# Refining a helical minibinder against a DUF2199 domain

The starting design is a 74-residue helical minibinder modelled against a DUF2199 domain-containing protein from the Telluria group.

Target: MKLVLFEYTCKCCGNFYKAPQINPYAYGEFLLRKRNSPTLRYLDALNTPAYAEVADELRVNEYTRALDDITRADVLQIIFGSAACDPDVDGEPFELGLLPCCTDCGETVSISWQITDPIEFVEKDLIPATFSGWLNLTGRDRKKKVLAVLTRLSRFAPTRGRREEI

Starting binder: MKEFLKKFSEKLFEAGANEDPFSPESLKKIKKALGNDEDEKKLMKAILILNARQHFPDPEKAEKLIDKVFDEEE

Modelled complex:
Amino acid sequence: MKLVLFEYTCKCCGNFYKAPQINPYAYGEFLLRKRNSPTLRYLDALNTPAYAEVADELRVNEYTRALDDITRADVLQIIFGSAACDPDVDGEPFELGLLPCCTDCGETVSISWQITDPIEFVEKDLIPATFSGWLNLTGRDRKKKVLAVLTRLSRFAPTRGRREEI
Amino acid sequence: MKEFLKKFSEKLFEAGANEDPFSPESLKKIKKALGNDEDEKKLMKAILILNARQHFPDPEKAEKLIDKVFDEEE
């Protein structure tokens, strides 16, 4: 698969590094990433029933149905990996909105990024994300899974008095 | 719809990426391709917001434009 390179500036150590990304014009295509690893999975959200199914659950869930569309998209980005994506063989989750790891320190927090100028390309054989765990759930169990993942977020915990900053 | 978006993205990229993928013109073309299916519009809106966040460190302008274009009636 032909990817583009972006230049990133690591927030933690100031390193400038390049990492592969989906072409900016490939709407609905994403890279799923692991923390502290260069491992990638490919997501074609428009052809992945699980993506639409989690999005549908957030439109009816008691914690998220009243959110505006931008905020509900944020929630979808945060939870999709934990809710629906099969983890890597080491048990680590793939995350939808995670930035690429810094080549010097491994952190996934960046001050800024942009596509290279001139545009640089890299060819990679990407493994598609799989959803076997999600596909094996009943509709009721999918609702339970989404609710469980949502309530692990401090902002959606059943007892709003709990503040679990980490 | 996916085949249209794939051909659209390839055409723009071949033209040297001279168009902003999140311009009002690009977003209106995408919305028009979806027709009147409200569920597809909501899904595509969420997808485009995530695409913008992936490509821009400061995606607020693109997010607001996506929200505006997709909330307009045709």
């Amino acid at each position: 698969m032909k990817l583009v390179l972006f230049e990133y500036t690591c927030k933690c150590c100031g390193n400038f590094y390049k990492a592969p990304q989906i072409n900016p014009y490939a709407y609905g295509e994403f890279l799923l990433r692991k923390r502290n690893s260069p491992t990638l999975r490919y997501l074609d959200a428009l052809n992945t029933p699980a993506y639409a199914e989690v999005a549908d659950e957030l439109r009816v869930n008691e914690y998220t149905r009243a959110l505006d569309d931008i905020t509900r998209a944020d929630v979808l980005q945060i939870i999709f990996g934990s809710a629906a994506c099969d983890p890597d063989v080491d048990g680590e989750p793939f995350e939808l909105g995670l930035l690429p790891c810094c080549t010097d320190c491994g952190e996934t927090v960046s001050i800024s990024w942009q596509i290279t100028d001139p545009i640089e390309f890299v060819e990679k054989d990407l493994i598609p994300a799989t959803f076997s765990g999600w596909l094996n759930l009943t509709g009721r169990d999918r609702k339970k899974k989404v609710l469980a993942v949502l309530t692990r977020l401090s902002r959606f915990a059943p007892t709003r008095g709990r503040r679990e900053e980490i | 719809m996916k085949e249209f978006l794939k051909k659209f993205s390839e055409k723009l990229f071949e033209a040297g990426a001279n168009e902003d993928p999140f311009s009002p013109e690009s977003l209106k073309k995408i919305k028009k391709a979806l027709g009147n299916d409200e569920d597809e519009k909501k899904l595509m809106k969420a997808i485009l917001i995530l695409n913008a966040r992936q490509h821009f460190p400061d995606p607020e302008k693109a997010e607001k434009l996506i929200d505006k274009v997709f909330d307009e009636e045709e």

The binder's first three helices gather around target Y25 and Y27. Helix 4 runs across target F30, Y51 and A73 toward W113, and helix 5 rests on target I70. All structures and outcomes here are computed, and none comes from an experiment.

Each round alters the parent sequence, the best design so far, and is compared with it. Changed residues are the binder's, and the partners they touch are the target's.

## Round 1: A17D

A17, in a loop, hydrogen-bonds through its backbone to Y25. The predicted effect is positive, and A17D enters the parent sequence. The aspartate only grazes Y25, but binder L50 gains target Y51, and binder N51 gains target Y27 and the E29 backbone. The benefit may therefore be indirect.

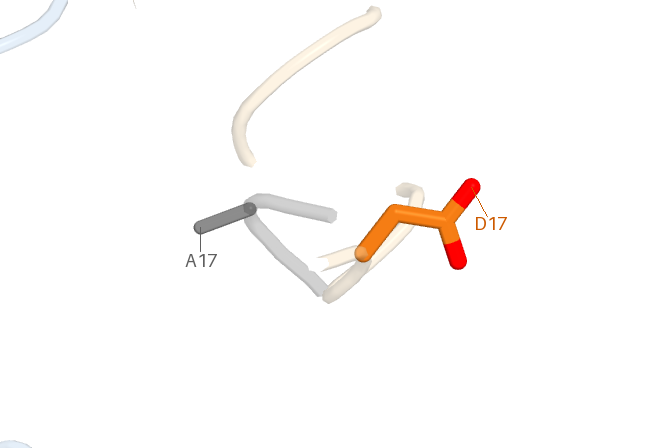
A17D, with the old binder laid onto the new pose, the old side chain gray and the new one orange; target residues, blue in close-ups, are too distant to appear. These views use one predicted model apiece and draw its polar contacts as dashes; the text goes by what most predictions agree on, which may be fewer bonds.

## Round 2: Q54F

Q54, on helix 4, touches Q21 and hydrogen-bonds to the E29 backbone and, through its own backbone, to W113. The change has a negative predicted effect and is dropped. Phenylalanine packs against F30 and G97 but cannot bond to E29, suggesting that a polar group matters here.

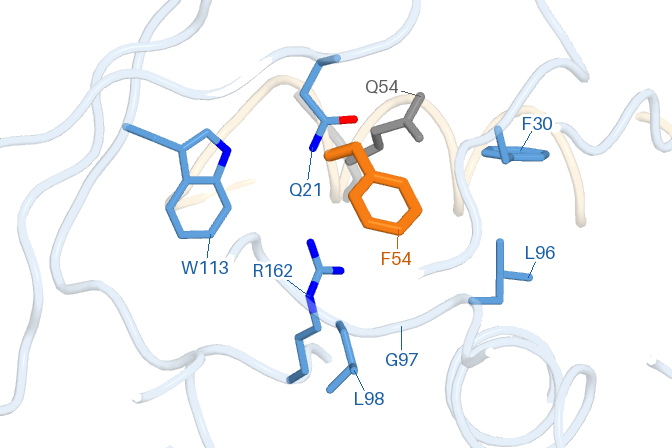
Q54F with target Q21, F30, G97 and W113.

## Round 3: N51Y + H55W

On helix 4, N51 touches Y27 and F30 and bonds to the G28 and E29 backbone, while H55 touches F6 and P24 and bonds to the I22 backbone. The predicted effect is strongly negative, and both are discarded. Tyrosine spreads along A26 to F30, and tryptophan reaches I115 but loses I22. Crowding by either ring is plausible.

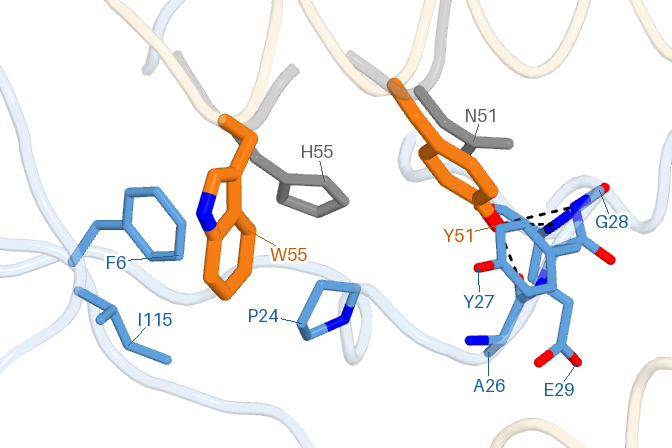
N51Y + H55W with target F6, P24, A26 to E29 and I115.

## Round 4: F13L + L48M

F13, on helix 1, packs against N23, Y25 and F121, and L48, on helix 4, against Y27. Together the changes have a negative predicted effect, so the parent sequence stays. Methionine keeps Y27, but leucine loses F121. The smaller side chain at 13 may be responsible, although it is not tested alone.

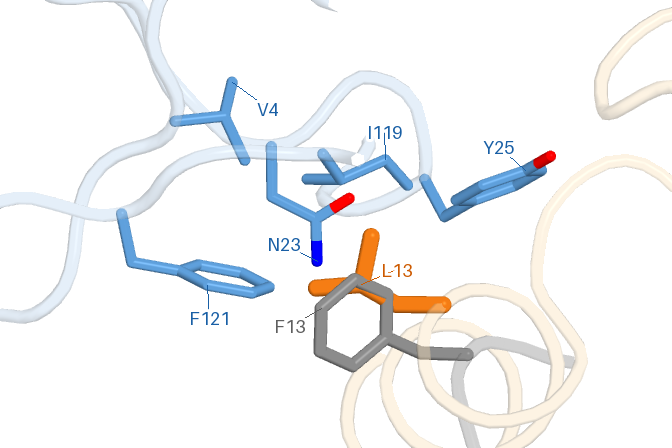
F13L with target N23, Y25 and F121.

## Round 5: L43Q + F56M

L43, on helix 4, lies against Y51 and A52, while F56, in a loop, grazes W113. The predicted effect is neutral, and neither is kept. Glutamine gives up the packing and methionine remains marginal, so these positions appear to contribute little.

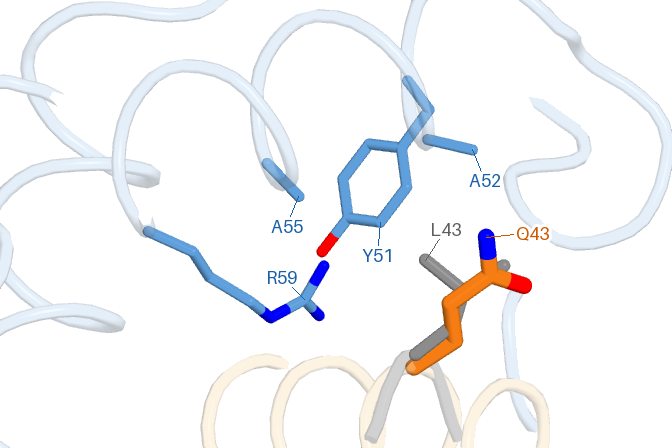
L43Q with target Y51, A52 and R59.

## Round 6: D71N

D71, on helix 5, sits near the like-charged D69. Removing its charge is predicted to be neutral, and aspartate stays. Asparagine hardly touches D69, and the repulsion was probably weak.

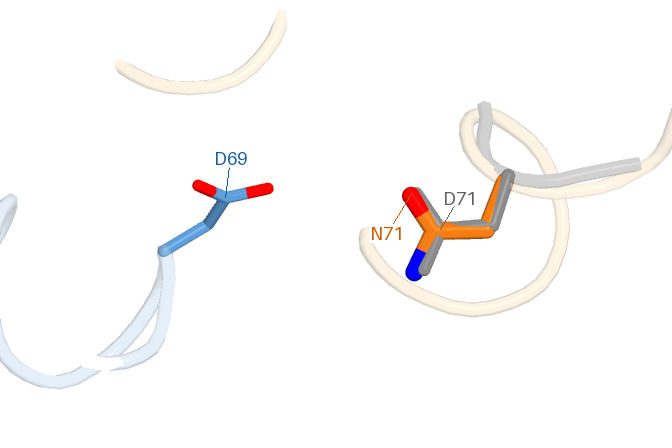
D71N with target D69.

## Round 7: P21M + L50N

P21, on helix 2, contacts P24, Y25 and Y27, and L50, on helix 4, contacts F30, Y51, A73, Q77 and L96. The pair has a positive predicted effect and joins the parent sequence. Methionine preserves proline's contacts. Asparagine still touches F30 and adds hydrogen bonds to Y51, Q77 and the A73 backbone, while binder K2 gains a salt bridge to target E29. An amide may suit this partly polar pocket, but the credit cannot be divided.

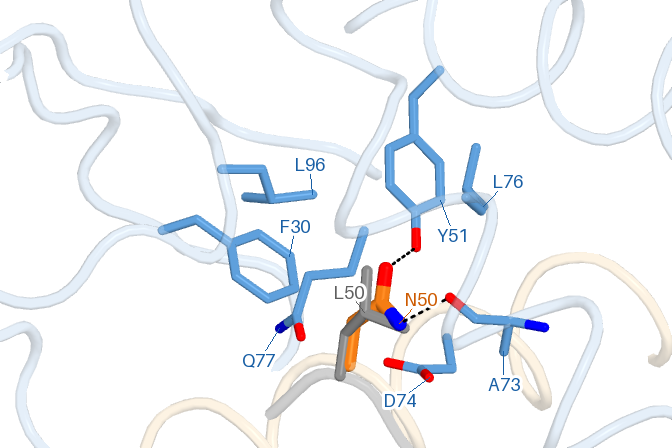
L50N with target F30, Y51, A73, Q77 and L96.

## Round 8: M21L

M21 packs against P24, Y25 and Y27. The predicted effect is neutral, so methionine remains. Leucine loses the Y27 packing but keeps the backbone bond to it, which may be enough.

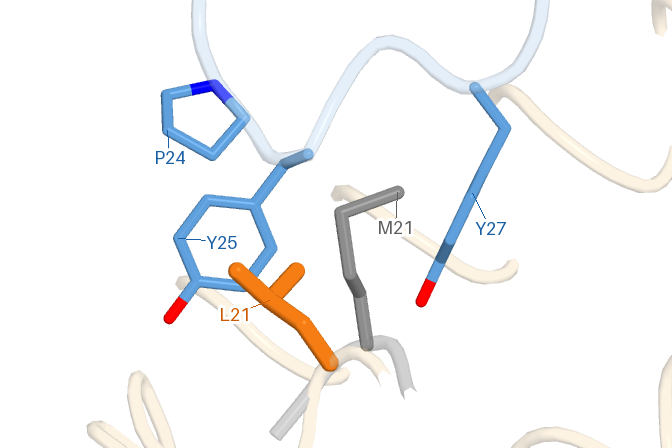
M21L with target P24, Y25 and Y27.

## Round 9: K42F + N50Q

K42, on helix 4, touches R59, and N50 bonds to Y51, A73 and Q77. With a neutral predicted effect, the pair is set aside. Phenylalanine spreads onto A55, D69, R72 and A73, while glutamine reaches L96 but loses the hydrogen bonds. Gain and loss may cancel.

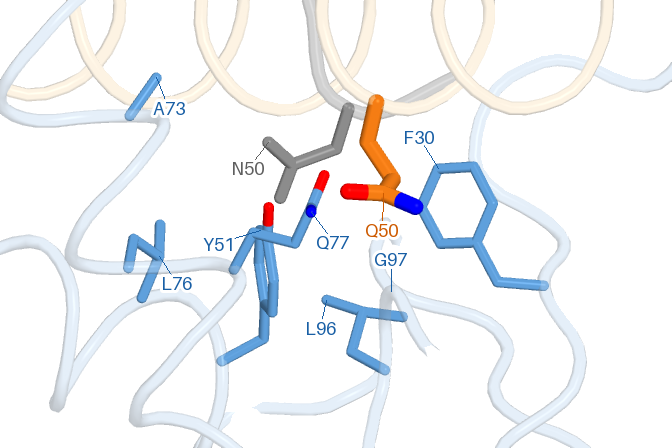
N50Q with target F30, Y51, Q77 and L96.

## Round 10: I49F + Q54H

I49, on helix 4, packs against I70 and A73, while Q54 touches Q21 and F30 and bonds to E29 and W113. The predicted effect is again neutral, and neither carries forward. Phenylalanine adds D69. Histidine replaces the E29 bond with bonds to Q77 and the L96 backbone, suggesting that another polar side chain can serve at 54.

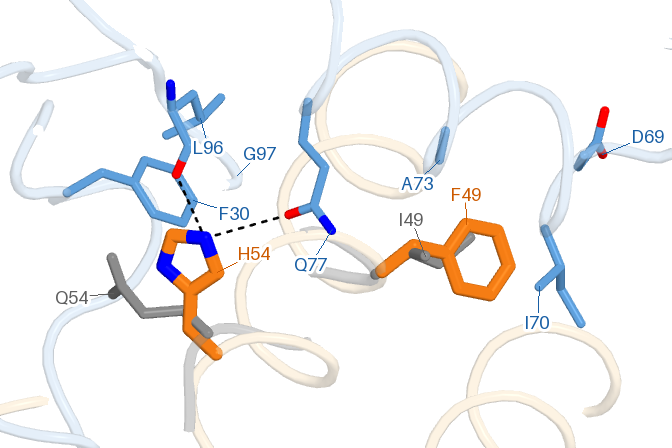
I49F + Q54H with target F30, I70, A73, Q77 and L96.

## Round 11: D67E

D67, on helix 5, rests on I70 near the negative charge of D69. The change is neutral in the prediction and is not adopted. Glutamate keeps I70 and avoids D69, so this repulsion also seems minor.

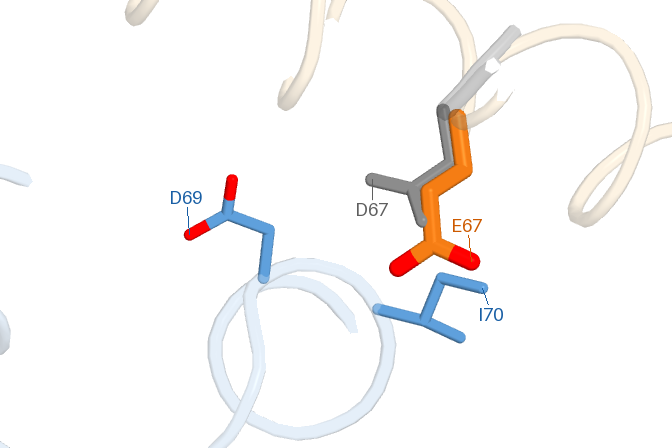
D67E with target D69 and I70.

## Round 12: F8V + N50K

F8, on helix 1, packs against Y27, and N50 hydrogen-bonds in the pocket beside F30. The predicted effect is strongly negative, and the pair is rejected. The binder can no longer be placed reliably, so its new contacts are unknown. Losing the aromatic ring, burying a charge, or both could explain this.

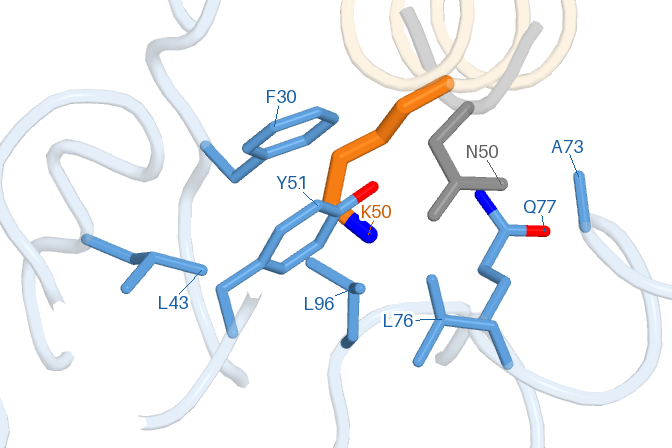
N50K, with the variant laid onto the earlier design's pose, near target F30, Y51, A73 and Q77.

## Round 13: I49L

I49 sits against I70 and A73. Its replacement has a neutral predicted effect and is not retained. Leucine covers the same residues, so exact hydrophobic shape seems unimportant here.

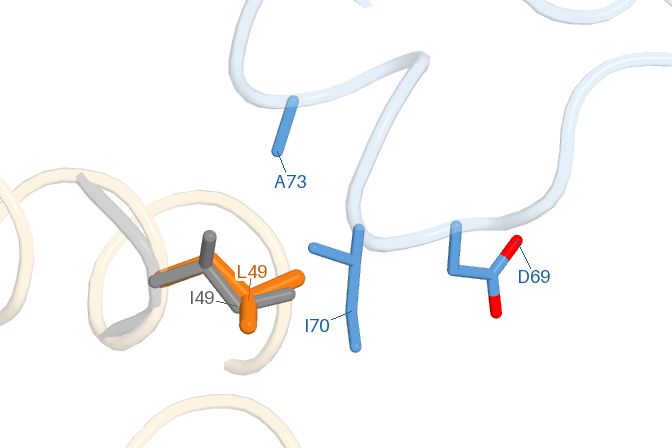
I49L with target I70 and A73.

## Round 14: Q54A + P57I

Q54 bonds to E29 and W113, and P57, in the loop after helix 4, packs against S112 and W113. The predicted effect is negative, leaving the parent sequence in place. Alanine only brushes F30, and isoleucine makes no lasting contact. Either loss could loosen this end of the interface.

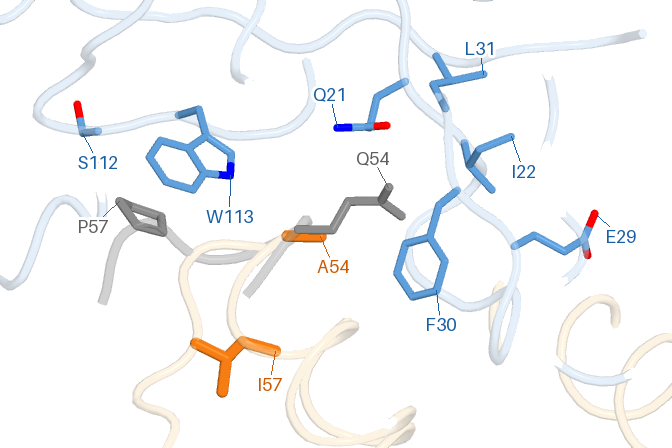
Q54A + P57I with target E29, F30, S112 and W113.

## Round 15: I30L + D67S

I30, on helix 3, packs against Y27, and D67 against I70. This pair is negative in predicted effect and is dropped. Leucine withdraws from the target and serine scarcely reaches I70. Lost packing at either site probably outweighs any relief of charge repulsion.

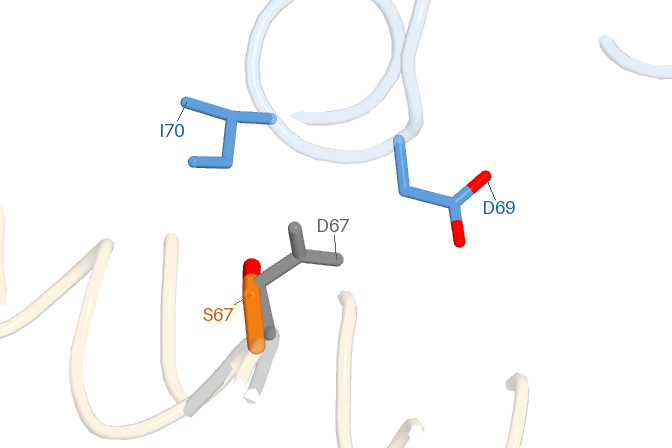
D67S with target D69 and I70.

## Round 16: S9G + A46M

S9, on helix 1, packs against Y25 and bonds to its backbone, while A46, on helix 4, makes only a backbone bond to Y51. The predicted effect is positive, and both enter the parent sequence. Glycine barely contacts the target, but methionine keeps the Y51 bond and extends onto D69, A73 and L76. Binder F13 also gains target I119. Filling space beside the target helix is a likely benefit, though neither change is isolated.

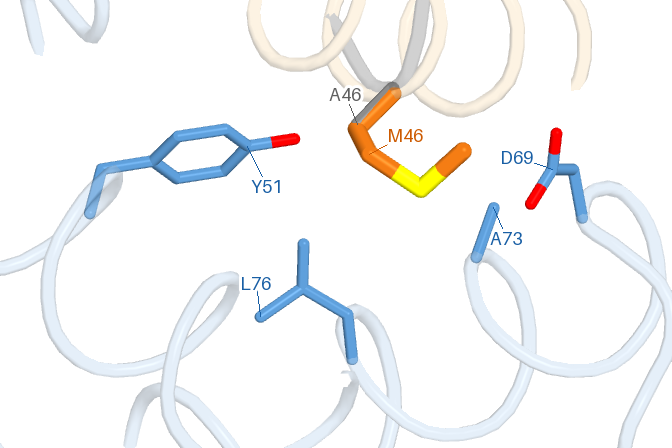
A46M with target Y51, D69, A73 and L76.

## Round 17: K42Y + N51Q

K42 touches R59, while N51 touches F30 and bonds to the G28 and E29 backbone. The predicted effect is neutral, and neither is kept. Tyrosine adds a bond to R72, and glutamine bonds to the A26 and G28 backbone. A longer amide apparently can still engage this loop.

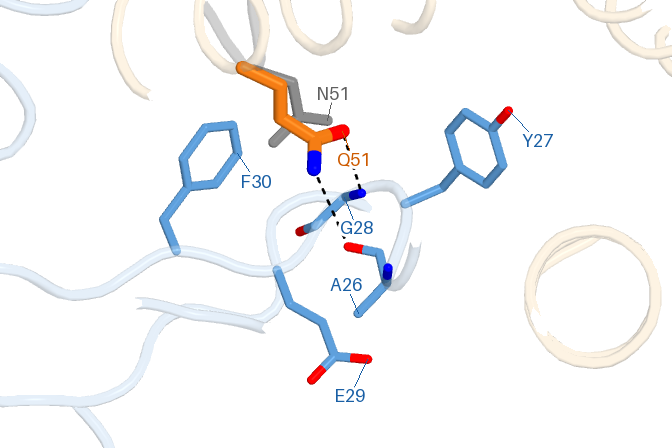
N51Q with target A26, Y27, G28 and F30.

## Round 18: F13K + N51Q

F13 packs against N23, Y25, I119 and F121, and N51 bonds to G28 and E29. Here the predicted effect is strongly negative, and both are discarded. Lysine leaves I119 and F121 and only grazes the others, while glutamine bonds to the P24 and G28 backbone. Because N51Q was tolerated alongside K42Y, the likelier cause is replacing a well-packed ring with a charged chain.

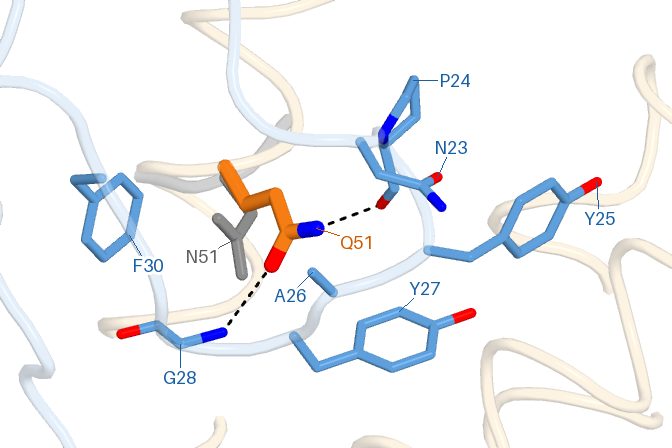
N51Q with target P24, Y27, G28 and F30.

## Round 19: M46F + K64M

M46 packs against D69, A73 and L76, while K64, on helix 5, grazes I70. The pair's predicted effect is neutral, so the parent sequence stands. Phenylalanine adds A55, R59 and R72, and methionine remains peripheral. The contacts do not explain why broader packing brings no gain.

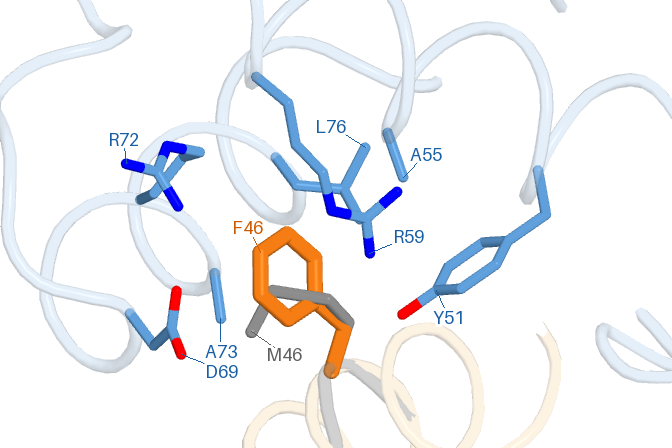
M46F with target A55, R59, R72, A73 and L76.

## The final design

The best design carries S9G + A17D + P21M + A46M + L50N. Its modelled interface is confident, and the predicted effect relative to the start is strongly positive.

Final binder: MKEFLKKFGEKLFEAGDNEDMFSPESLKKIKKALGNDEDEKKLMKMILINNARQHFPDPEKAEKLIDKVFDEEE

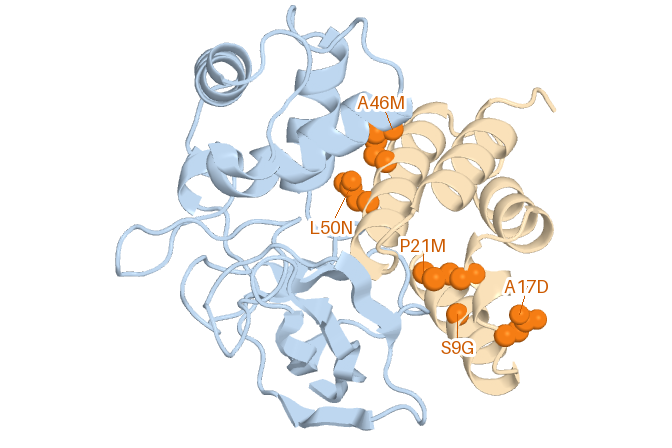
The final complex, with the target pale blue, the binder pale orange and side chains that differ from the start as orange spheres.

## What the predictions favor

Because many changes came in pairs, most single-position preferences are inferences. Around target Y25 and Y27, the predictions favor hydrophobic cover from binder F8, M21 and I30, with an aromatic F13 reaching target I119 and F121.

Along binder helix 4, they favor methionine or phenylalanine at 46 against target A73 and L76, and hydrophobic side chains at 47 and 49. The region around target F30 favors uncharged polar groups: amides at binder 50 and 51, and glutamine or histidine at 54, with P57 retained against target W113.

The predictions disfavor phenylalanine at binder 54 and combinations that put lysine at 13 or 50, enlarge both 51 and 55, or strip packing from 8, 13, 30 or 57. Extra bulk at binder 42 and relief of like charges near target D69 bring no predicted gain.